Researcher: A histidine, flanked by a leucine and a glutamine, sits in a loop of our target, a plasmid stabilization protein from an Acidobacteriota bacterium. A 94-residue minibinder is modelled against it.

The target is: MTRIAVRFHPEAEAEYLEALRWYRERSPMTAVRFEAEFSRSVEKIQQAPERWPRYLGDSRRFLLHQFPFEIVYQSSASLVLVLAVAHGHRRPGYWRGRV

The starting binder is: SKFLEELKLIFEMGGLDLKDLKNYLKALKENGISEDSAIYKNLKKAYDAFKKSDKAQEKSDETGDQEEDYKARDIYFKKVNKLVDLIEEELEKQ

This is the structural model for those sequences.
Amino acid sequence: MTRIAVRFHPEAEAEYLEALRWYRERSPMTAVRFEAEFSRSVEKIQQAPERWPRYLGDSRRFLLHQFPFEIVYQSSASLVLVLAVAHGHRRPGYWRGRV
Amino acid sequence: SKFLEELKLIFEMGGLDLKDLKNYLKALKENGISEDSAIYKNLKKAYDAFKKSDKAQEKSDETGDQEEDYKARDIYFKKVNKLVDLIEEELEKQ
């Protein structure tokens, strides 16, 4: 079992925390579900970084199942770098300046 | 309409499972929204896509092929986005 490091671009971390805050303000139970699915999604990426579909440039994306978010990331042999935690309505590739 | 306003918020939030989606299909009919309506049809398509994604996940873990699962998830969220737009349009008429 390979344990690759996961790091978040500061703007991606901010996007996650902002989404979590949005859910908490409206439904604490939904926020718990979002946090749990997000955590499981990061674990799946960490366990098999090259399994998920390629996206724009050198990125890949992981679509959350129940929530309208995707995790955009890049991977190398030693690191998964999360570039965006993007709501489905955001312009594709808006995060390109973060690499 | 309070029902449509609440429905819009619910689908914007997400976090629904298959049982929730089935219950909202019933709720649409109970609130006078026809099975022939664009709103109902898009929710039905979202339900079908979610169900297909659930079934595809087991196969993708075994085969390593994510295509069917991801295609179904992508369709699901596109139909939910369209559903939200259609509800907003209906609210503007009221």
């Amino acid at each position: 079992m390979t344990r690759i490091a996961v790091r978040f671009h500061p703007e991606a971390e901010a996007e996650y925390l902002e989404a979590l805050r949005w859910y908490r303000e409206r439904s604490p139970m939904t926020a718990v579900r979002f946090e749990a699915e997000f955590s499981r999604s990061v674990e799946k990426i960490q366990q098999a970084p090259e399994r998920w579909p390629r996206y724009l440039g050198d990125s890949r994306r992981f679509l959350l199942h129940q929530f309208p978010f995707e995790i955009v990331y890049q991977s190398s042999a030693s690191l998964v770098l999360v570039l965006a935690v993007a709501h489905g309505h955001r312009r594709p590739g808006y995060w390109r300046g973060r690499v | 309409s309070k029902f449509l306003e609440e429905l819009k918020l619910i689908f914007e939030m997400g976090g629904l499972d298959l049982k929730d989606l089935k219950n909202y299909l019933k709720a649409l009919k109970e609130n006078g929204i026809s099975e022939d309506s664009a709103i109902y049809k898009n929710l039905k398509k979202a339900y079908d896509a979610f169900k297909k994604s659930d079934k595809a996940q087991e196969k993708s873990d075994e085969t390593g092929d994510q295509e069917e699962d991801y295609k179904a998830r992508d369709i699901y969220f596109k139909k939910v986005n369209k559903l939200v737009d259609l509800i907003e349009e209906e609210l503007e008429k009221q």

Modeller: That is the target's His65. Every structure and binding change here is a computational prediction, not an observation.

Researcher: The first round combines G15S, Y76F and F77Y. Binder Gly15 makes a backbone hydrogen bond with target Gln66, Tyr76 grazes His65, and Phe77 lies along the target loop from Leu64 to Pro68. Predicted gain, loss or no change?

Modeller: A loss. No reliable pose emerges, and the blame can't be assigned to one mutation.

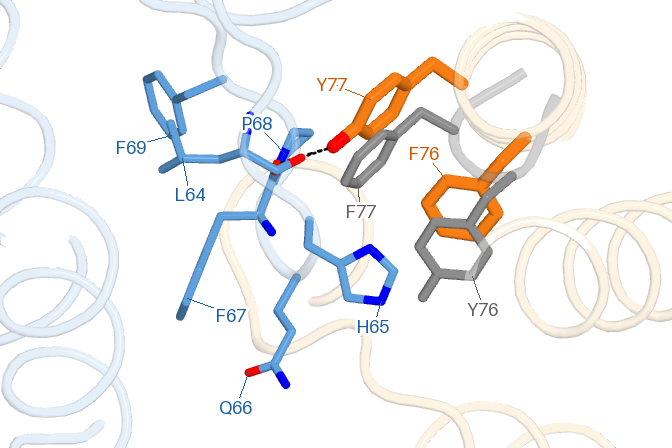
F77Y and Y76F by target residues Leu64 to Phe69, with old side chains gray, new ones orange and the target's blue. Throughout, dashed lines are the polar contacts of just the one model drawn; the discussion ignores those that don't recur across predictions.

Researcher: In R73K, the binder's arginine packs on target Leu63 and His65 and bonds to Leu63's backbone, near the like charge of Lys44. Is the variant expected to bind worse?

Modeller: No, about equally. Lysine keeps the packing and the bond, probably because it too is long and positive. The starting design remains the current lead.

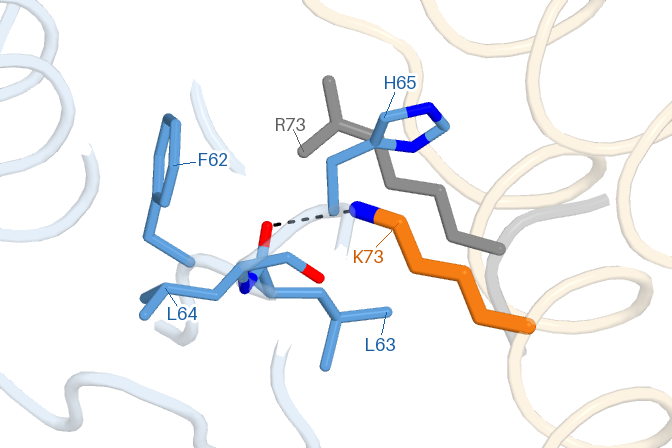
R73K by target Phe62, Leu63, Leu64 and His65.

Researcher: Binder Asp69, on helix 4, has no steady target contact. Is D69Y predicted to improve on the current lead?

Modeller: Yes, greatly, and it becomes the current lead. Tyrosine packs on target His65 and hydrogen-bonds to its backbone. The ring likely supplies a surface that the short aspartate could not.

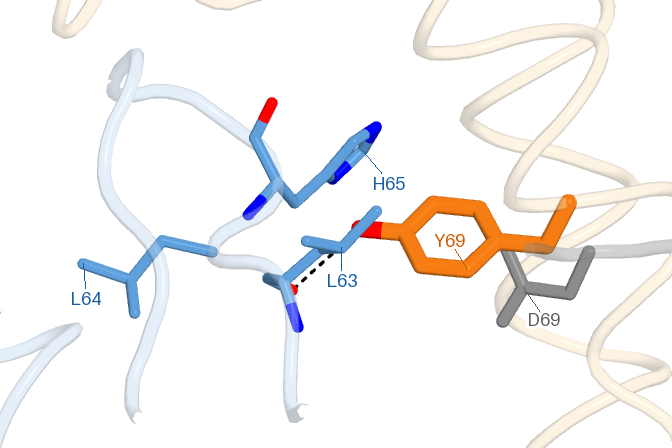
D69Y by target Leu63, Leu64 and His65.

Researcher: Binder Met13, on helix 1, packs on target Trp22, Tyr23, Ser27 and Thr30. Briefly, M13R and predicted binding?

Modeller: It impairs it. Arginine retains only Ser27 and loses the backbone bond to Tyr23. A charged tip probably suits this aromatic patch poorly.

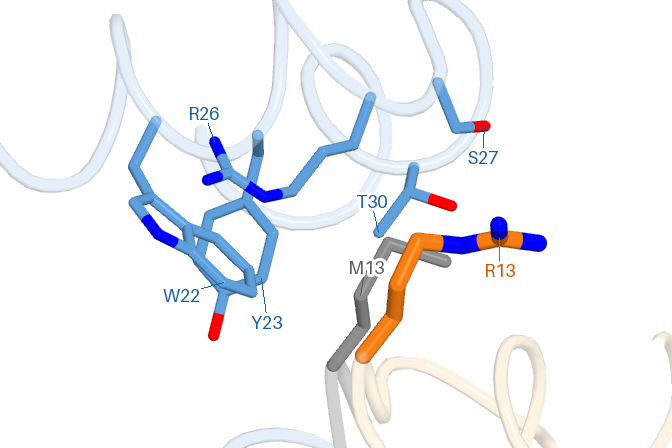
M13R by target Trp22, Tyr23, Arg26, Ser27 and Thr30.

Researcher: Now D20Q, Y69V and F77T. Binder Asp20 forms a salt bridge with target Arg33, Tyr69 holds His65, and Phe77 packs on Phe67 and Pro68. Gain, loss or no change in the model?

Modeller: A large loss, with no dependable pose. A charge and two rings vanish together, so their costs can't be separated.

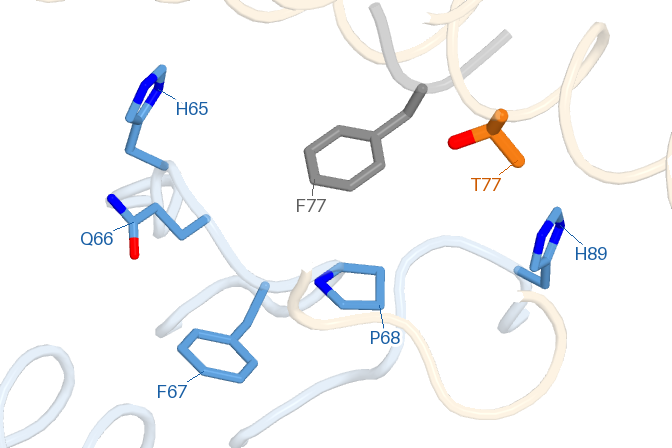
F77T by target His65 to Pro68 and His89.

Researcher: Y69L alone replaces the binder ring on target His65. Is predicted binding worse?

Modeller: Yes, much worse. Leucine hardly reaches His65, and neighbouring binder Tyr70 loses its bonds to the target backbone. Hydrophobicity alone seems insufficient here.

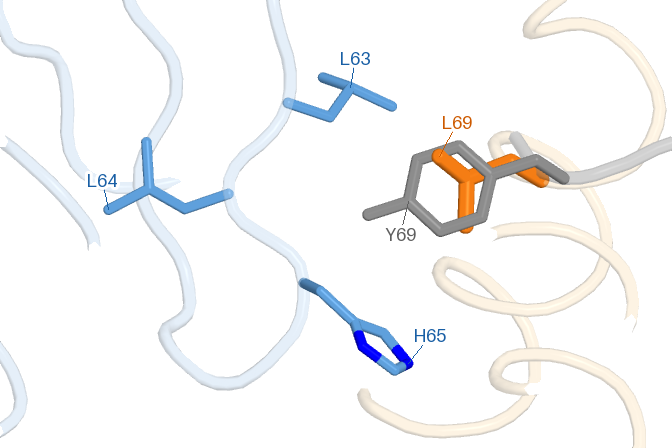
Y69L by target Leu63, Leu64 and His65.

Researcher: Take G15A, L16Q and F50M. Binder Gly15 bonds through its backbone to target Arg33 and Gln66, Leu16 brushes both, and Phe50 packs on His65. Is that a predicted improvement?

Modeller: No, a big step backward. Alanine keeps the Gln66 bond and meets target Phe67 but drops Arg33. Glutamine only skims Gln66, and methionine only skims His65. Thinner packing on the histidine may contribute, though no mutation is isolated.

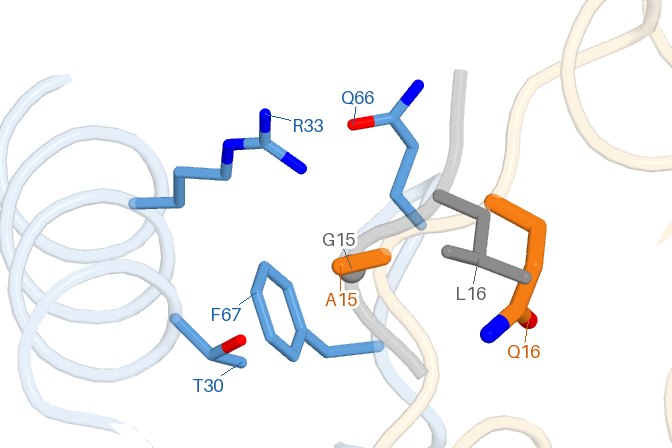
G15A and L16Q by target Thr30, Arg33, Gln66 and Phe67.

Researcher: Y69F removes the hydroxyl from the binder tyrosine that packs on and bonds to target His65. Its expected effect on binding?

Modeller: Essentially none, so Tyr69 stays. Phenylalanine keeps the packing without the hydrogen bond, suggesting that the ring is what counts.

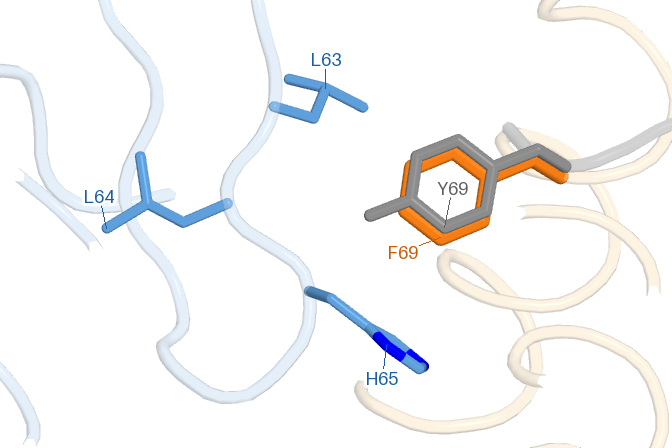
Y69F by target Leu63, Leu64 and His65.

Researcher: Next are Q57R, D61F and R73Y. Binder Gln57 packs on target His65, Asp61 pairs with Lys44 and bonds to Arg51, and Arg73 now bonds to the backbone of Leu64, Phe67 and Phe69. Computed gain, loss or no change?

Modeller: A large loss, and the binder can't be placed with confidence. Tyrosine is unlikely to reproduce arginine's fan of hydrogen bonds, but the other mutations could also be responsible.

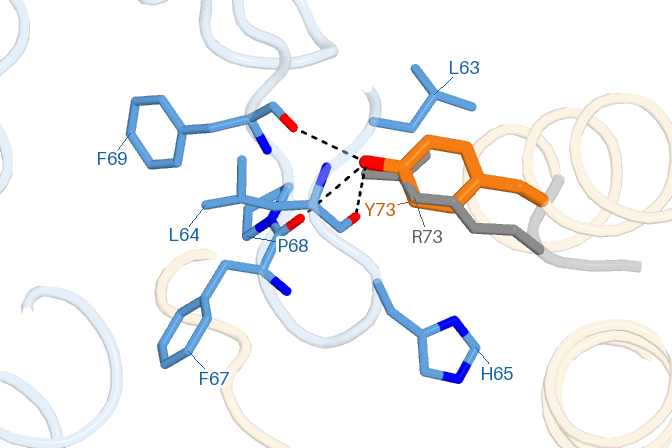
R73Y by the target loop from Leu63 to Phe69.

Researcher: D61W alone replaces the binder aspartate that engages target Lys44 and Arg51. Should we expect worse binding?

Modeller: No, better, and this is the new current lead. Tryptophan only grazes those residues, while binder Glu67 gains packing on target Pro53, and Tyr70 on Arg61 and Phe62. The benefit may be indirect, as its own contacts don't explain it.

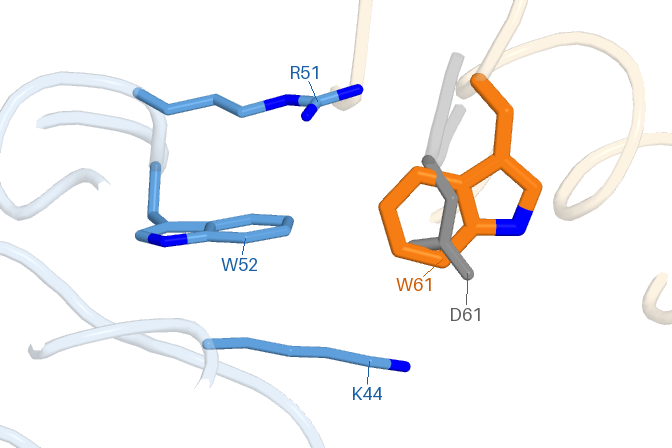
D61W by target Lys44, Arg51 and Trp52.

Researcher: Binder Asp54 hydrogen-bonds to target His65. Does the model rate D54W an improvement?

Modeller: No, a step backward. Tryptophan packs on His65, but that bond goes, as does binder Tyr69's bond to the histidine. This side of His65 seems to prefer a small polar partner.

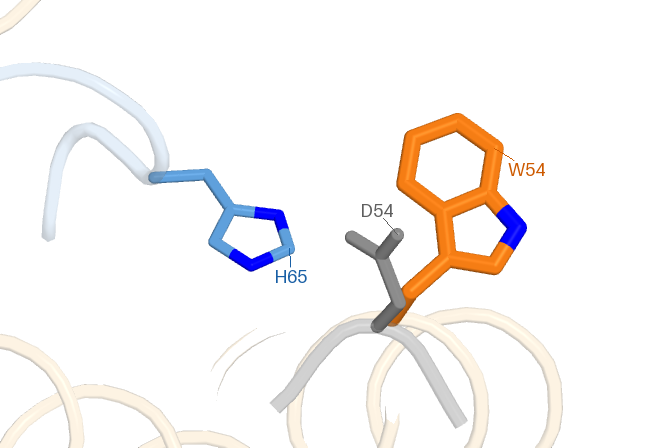
D54W by target His65.

Researcher: Y69E puts an acid in place of the binder ring against target His65. What happens to predicted binding?

Modeller: It falls sharply. Glutamate makes scant contact with His65. Like the original aspartate and the leucine, it lacks the flat face this spot appears to reward.

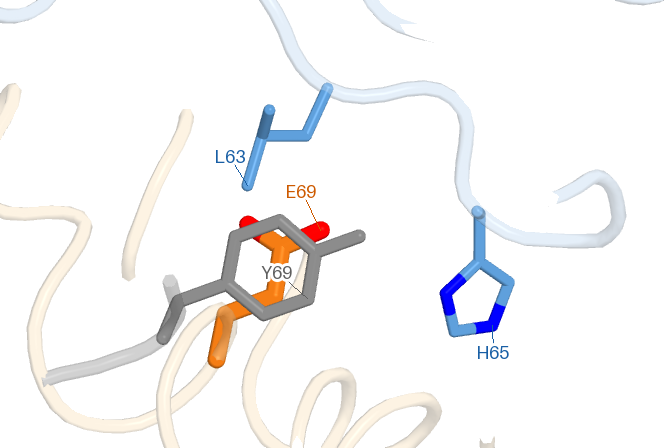
Y69E by target Leu63 and His65.

Researcher: Binder Ser60 only brushes target Arg51. Predicted gain, loss or no change from S60A?

Modeller: A loss. Alanine brushes target Trp52 instead, and binder Glu67, Tyr69 and Tyr70 each shed a contact. Such light contact at position 60 offers no clear explanation.

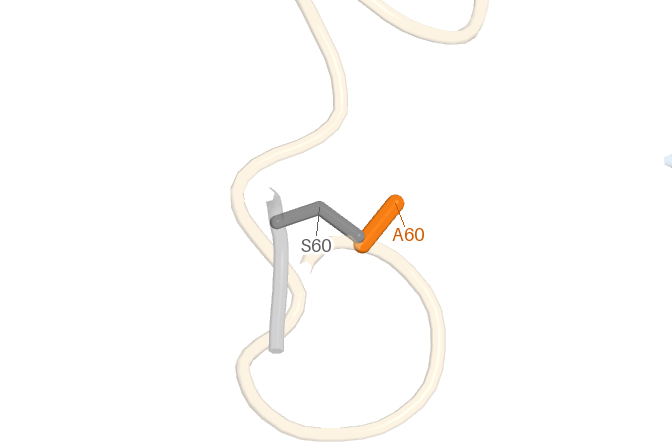
S60A, with no target residue near enough to be drawn.

Researcher: Consider G15S, L16K and E67I. Binder Gly15 bonds to target Gln66's backbone, Leu16 grazes Gln66, and Glu67 packs on Pro53. Is the modelled binding worse?

Modeller: Yes, far worse, with no trustworthy pose. Every variant replacing Gly15 has fared poorly, perhaps because the binder's loop needs glycine's flexibility, but each carries other mutations.

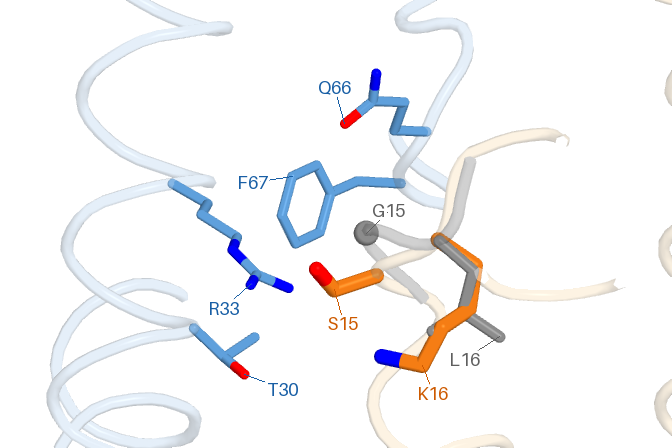
G15S and L16K by target Thr30, Arg33, Gln66 and Phe67.

Researcher: Binder Tyr70 packs on target Pro53, Arg61, Phe62 and Leu63, and bonds to the backbone of Arg61 and Leu63. Is Y70P a predicted advance on the current lead?

Modeller: No, a setback. Proline keeps only the Leu63 packing. It has no hydroxyl to offer the target's strand, and may also strain helix 4.

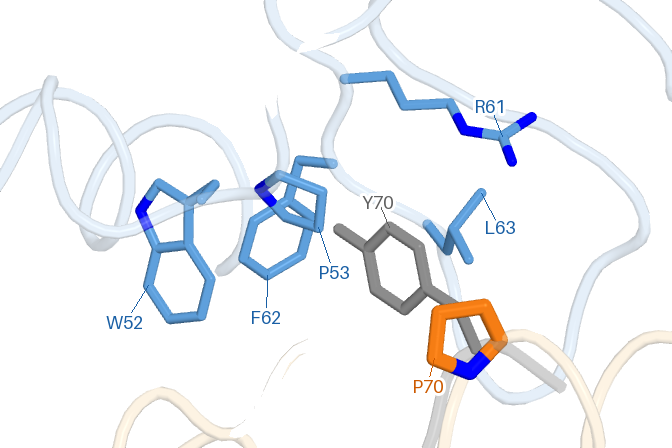
Y70P by target Trp52, Pro53, Arg61, Phe62 and Leu63.

Researcher: M13W replaces the binder methionine lying on target Trp22, Tyr23, Ser27 and Thr30. Briefly, the predicted effect?

Modeller: It impairs binding severely. Tryptophan keeps Trp22 and Tyr23 and reaches target Phe69, but leaves Ser27 and Thr30, while binder Tyr70 loses some packing. Together with arginine, this suggests the patch wants a slim, uncharged chain.

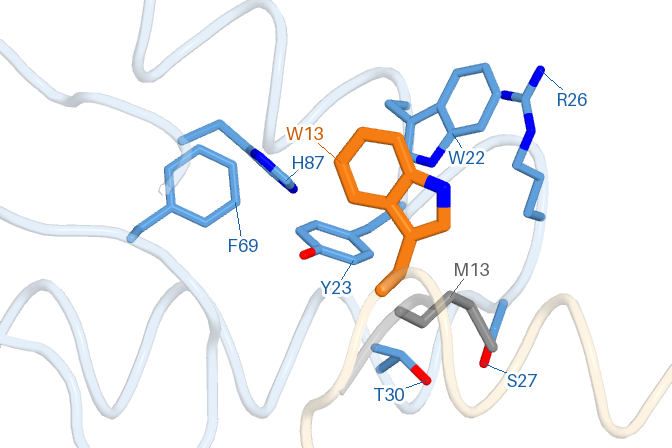
M13W by target Trp22, Tyr23, Ser27, Thr30 and Phe69.

Researcher: Binder Arg73 packs on target Leu63 and bonds to the backbone of Leu64, Phe67 and Phe69. Computed gain, loss or no change from R73N?

Modeller: A large loss. Asparagine still touches Leu63 but trades those bonds for a link to His65's backbone. Since lysine was tolerated earlier, length and positive charge probably matter.

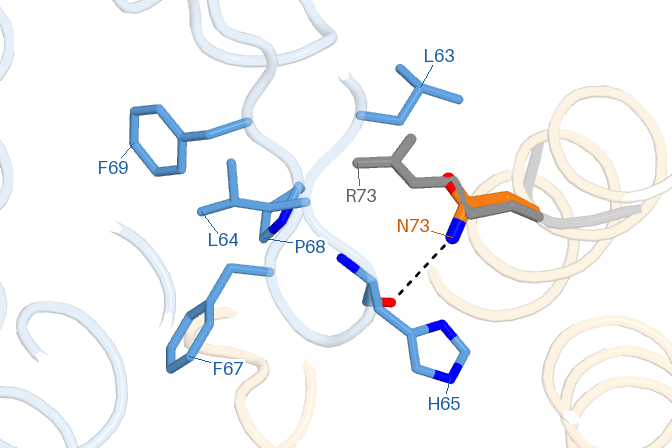
R73N by the target loop from Leu63 to Phe69.

Researcher: Now W61E, Q66F and N81D. Binder Trp61 grazes target Lys44 and Arg51, binder Gln66 packs on Trp52 and Pro53, and Asn81 lightly meets His89. Is the variant expected to bind worse?

Modeller: No, better, and it becomes the current lead. Glutamate restores the Lys44 salt bridge and the backbone bond to Arg51. Phenylalanine covers Arg51, Trp52 and Pro53, and aspartate packs on and hydrogen-bonds to His89. Acids near basic groups and a ring beside tryptophan all make chemical sense, but none can be credited alone.

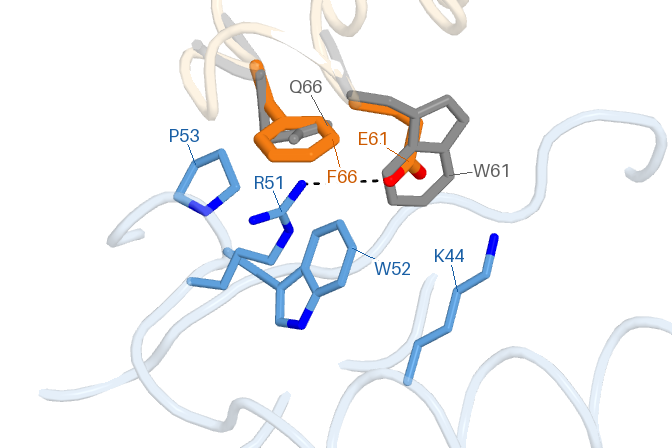
Q66F and W61E by target Lys44, Arg51, Trp52 and Pro53.

Researcher: Which design is best overall?

Modeller: That last one, with a confident modelled interface and far better predicted binding than the start. It carries D61E, Q66F, D69Y and N81D.

Its sequence is: SKFLEELKLIFEMGGLDLKDLKNYLKALKENGISEDSAIYKNLKKAYDAFKKSDKAQEKSEETGDFEEYYKARDIYFKKVDKLVDLIEEELEKQ

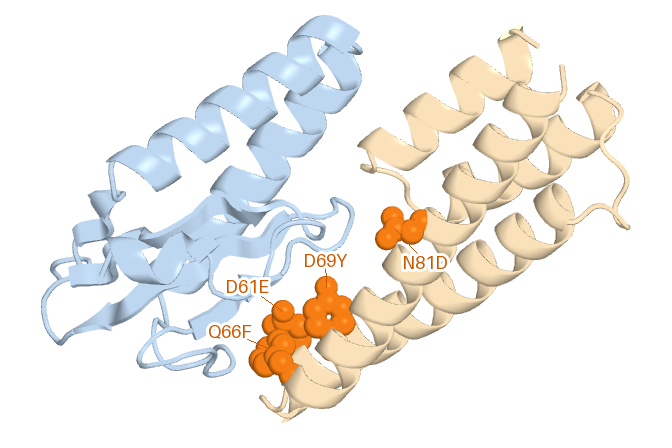
The final complex, target pale blue and binder pale orange, with side chains that differ from the start as orange spheres.

Researcher: What does this target want from a binder?

Modeller: The predictions favor surrounding target His65, with an aromatic ring at binder position 69 and a small hydrogen-bonding partner at 54. They favor Tyr70 and a long, positive residue at 73 to engage the nearby target backbone, and methionine at 13 against target Trp22 and Tyr23.

Binder Gly15, Asp20, Phe50 and Phe77, along with the new Glu61, Phe66 and Asp81, also form the modelled interface, though their support comes only from combined mutations. A salt bridge at 61 appears optional, since tryptophan outperforms aspartate there.

The predictions argue against leucine or an acid at 69, arginine or tryptophan at 13, tryptophan at 54, alanine at 60, proline at 70 and a short side chain at 73.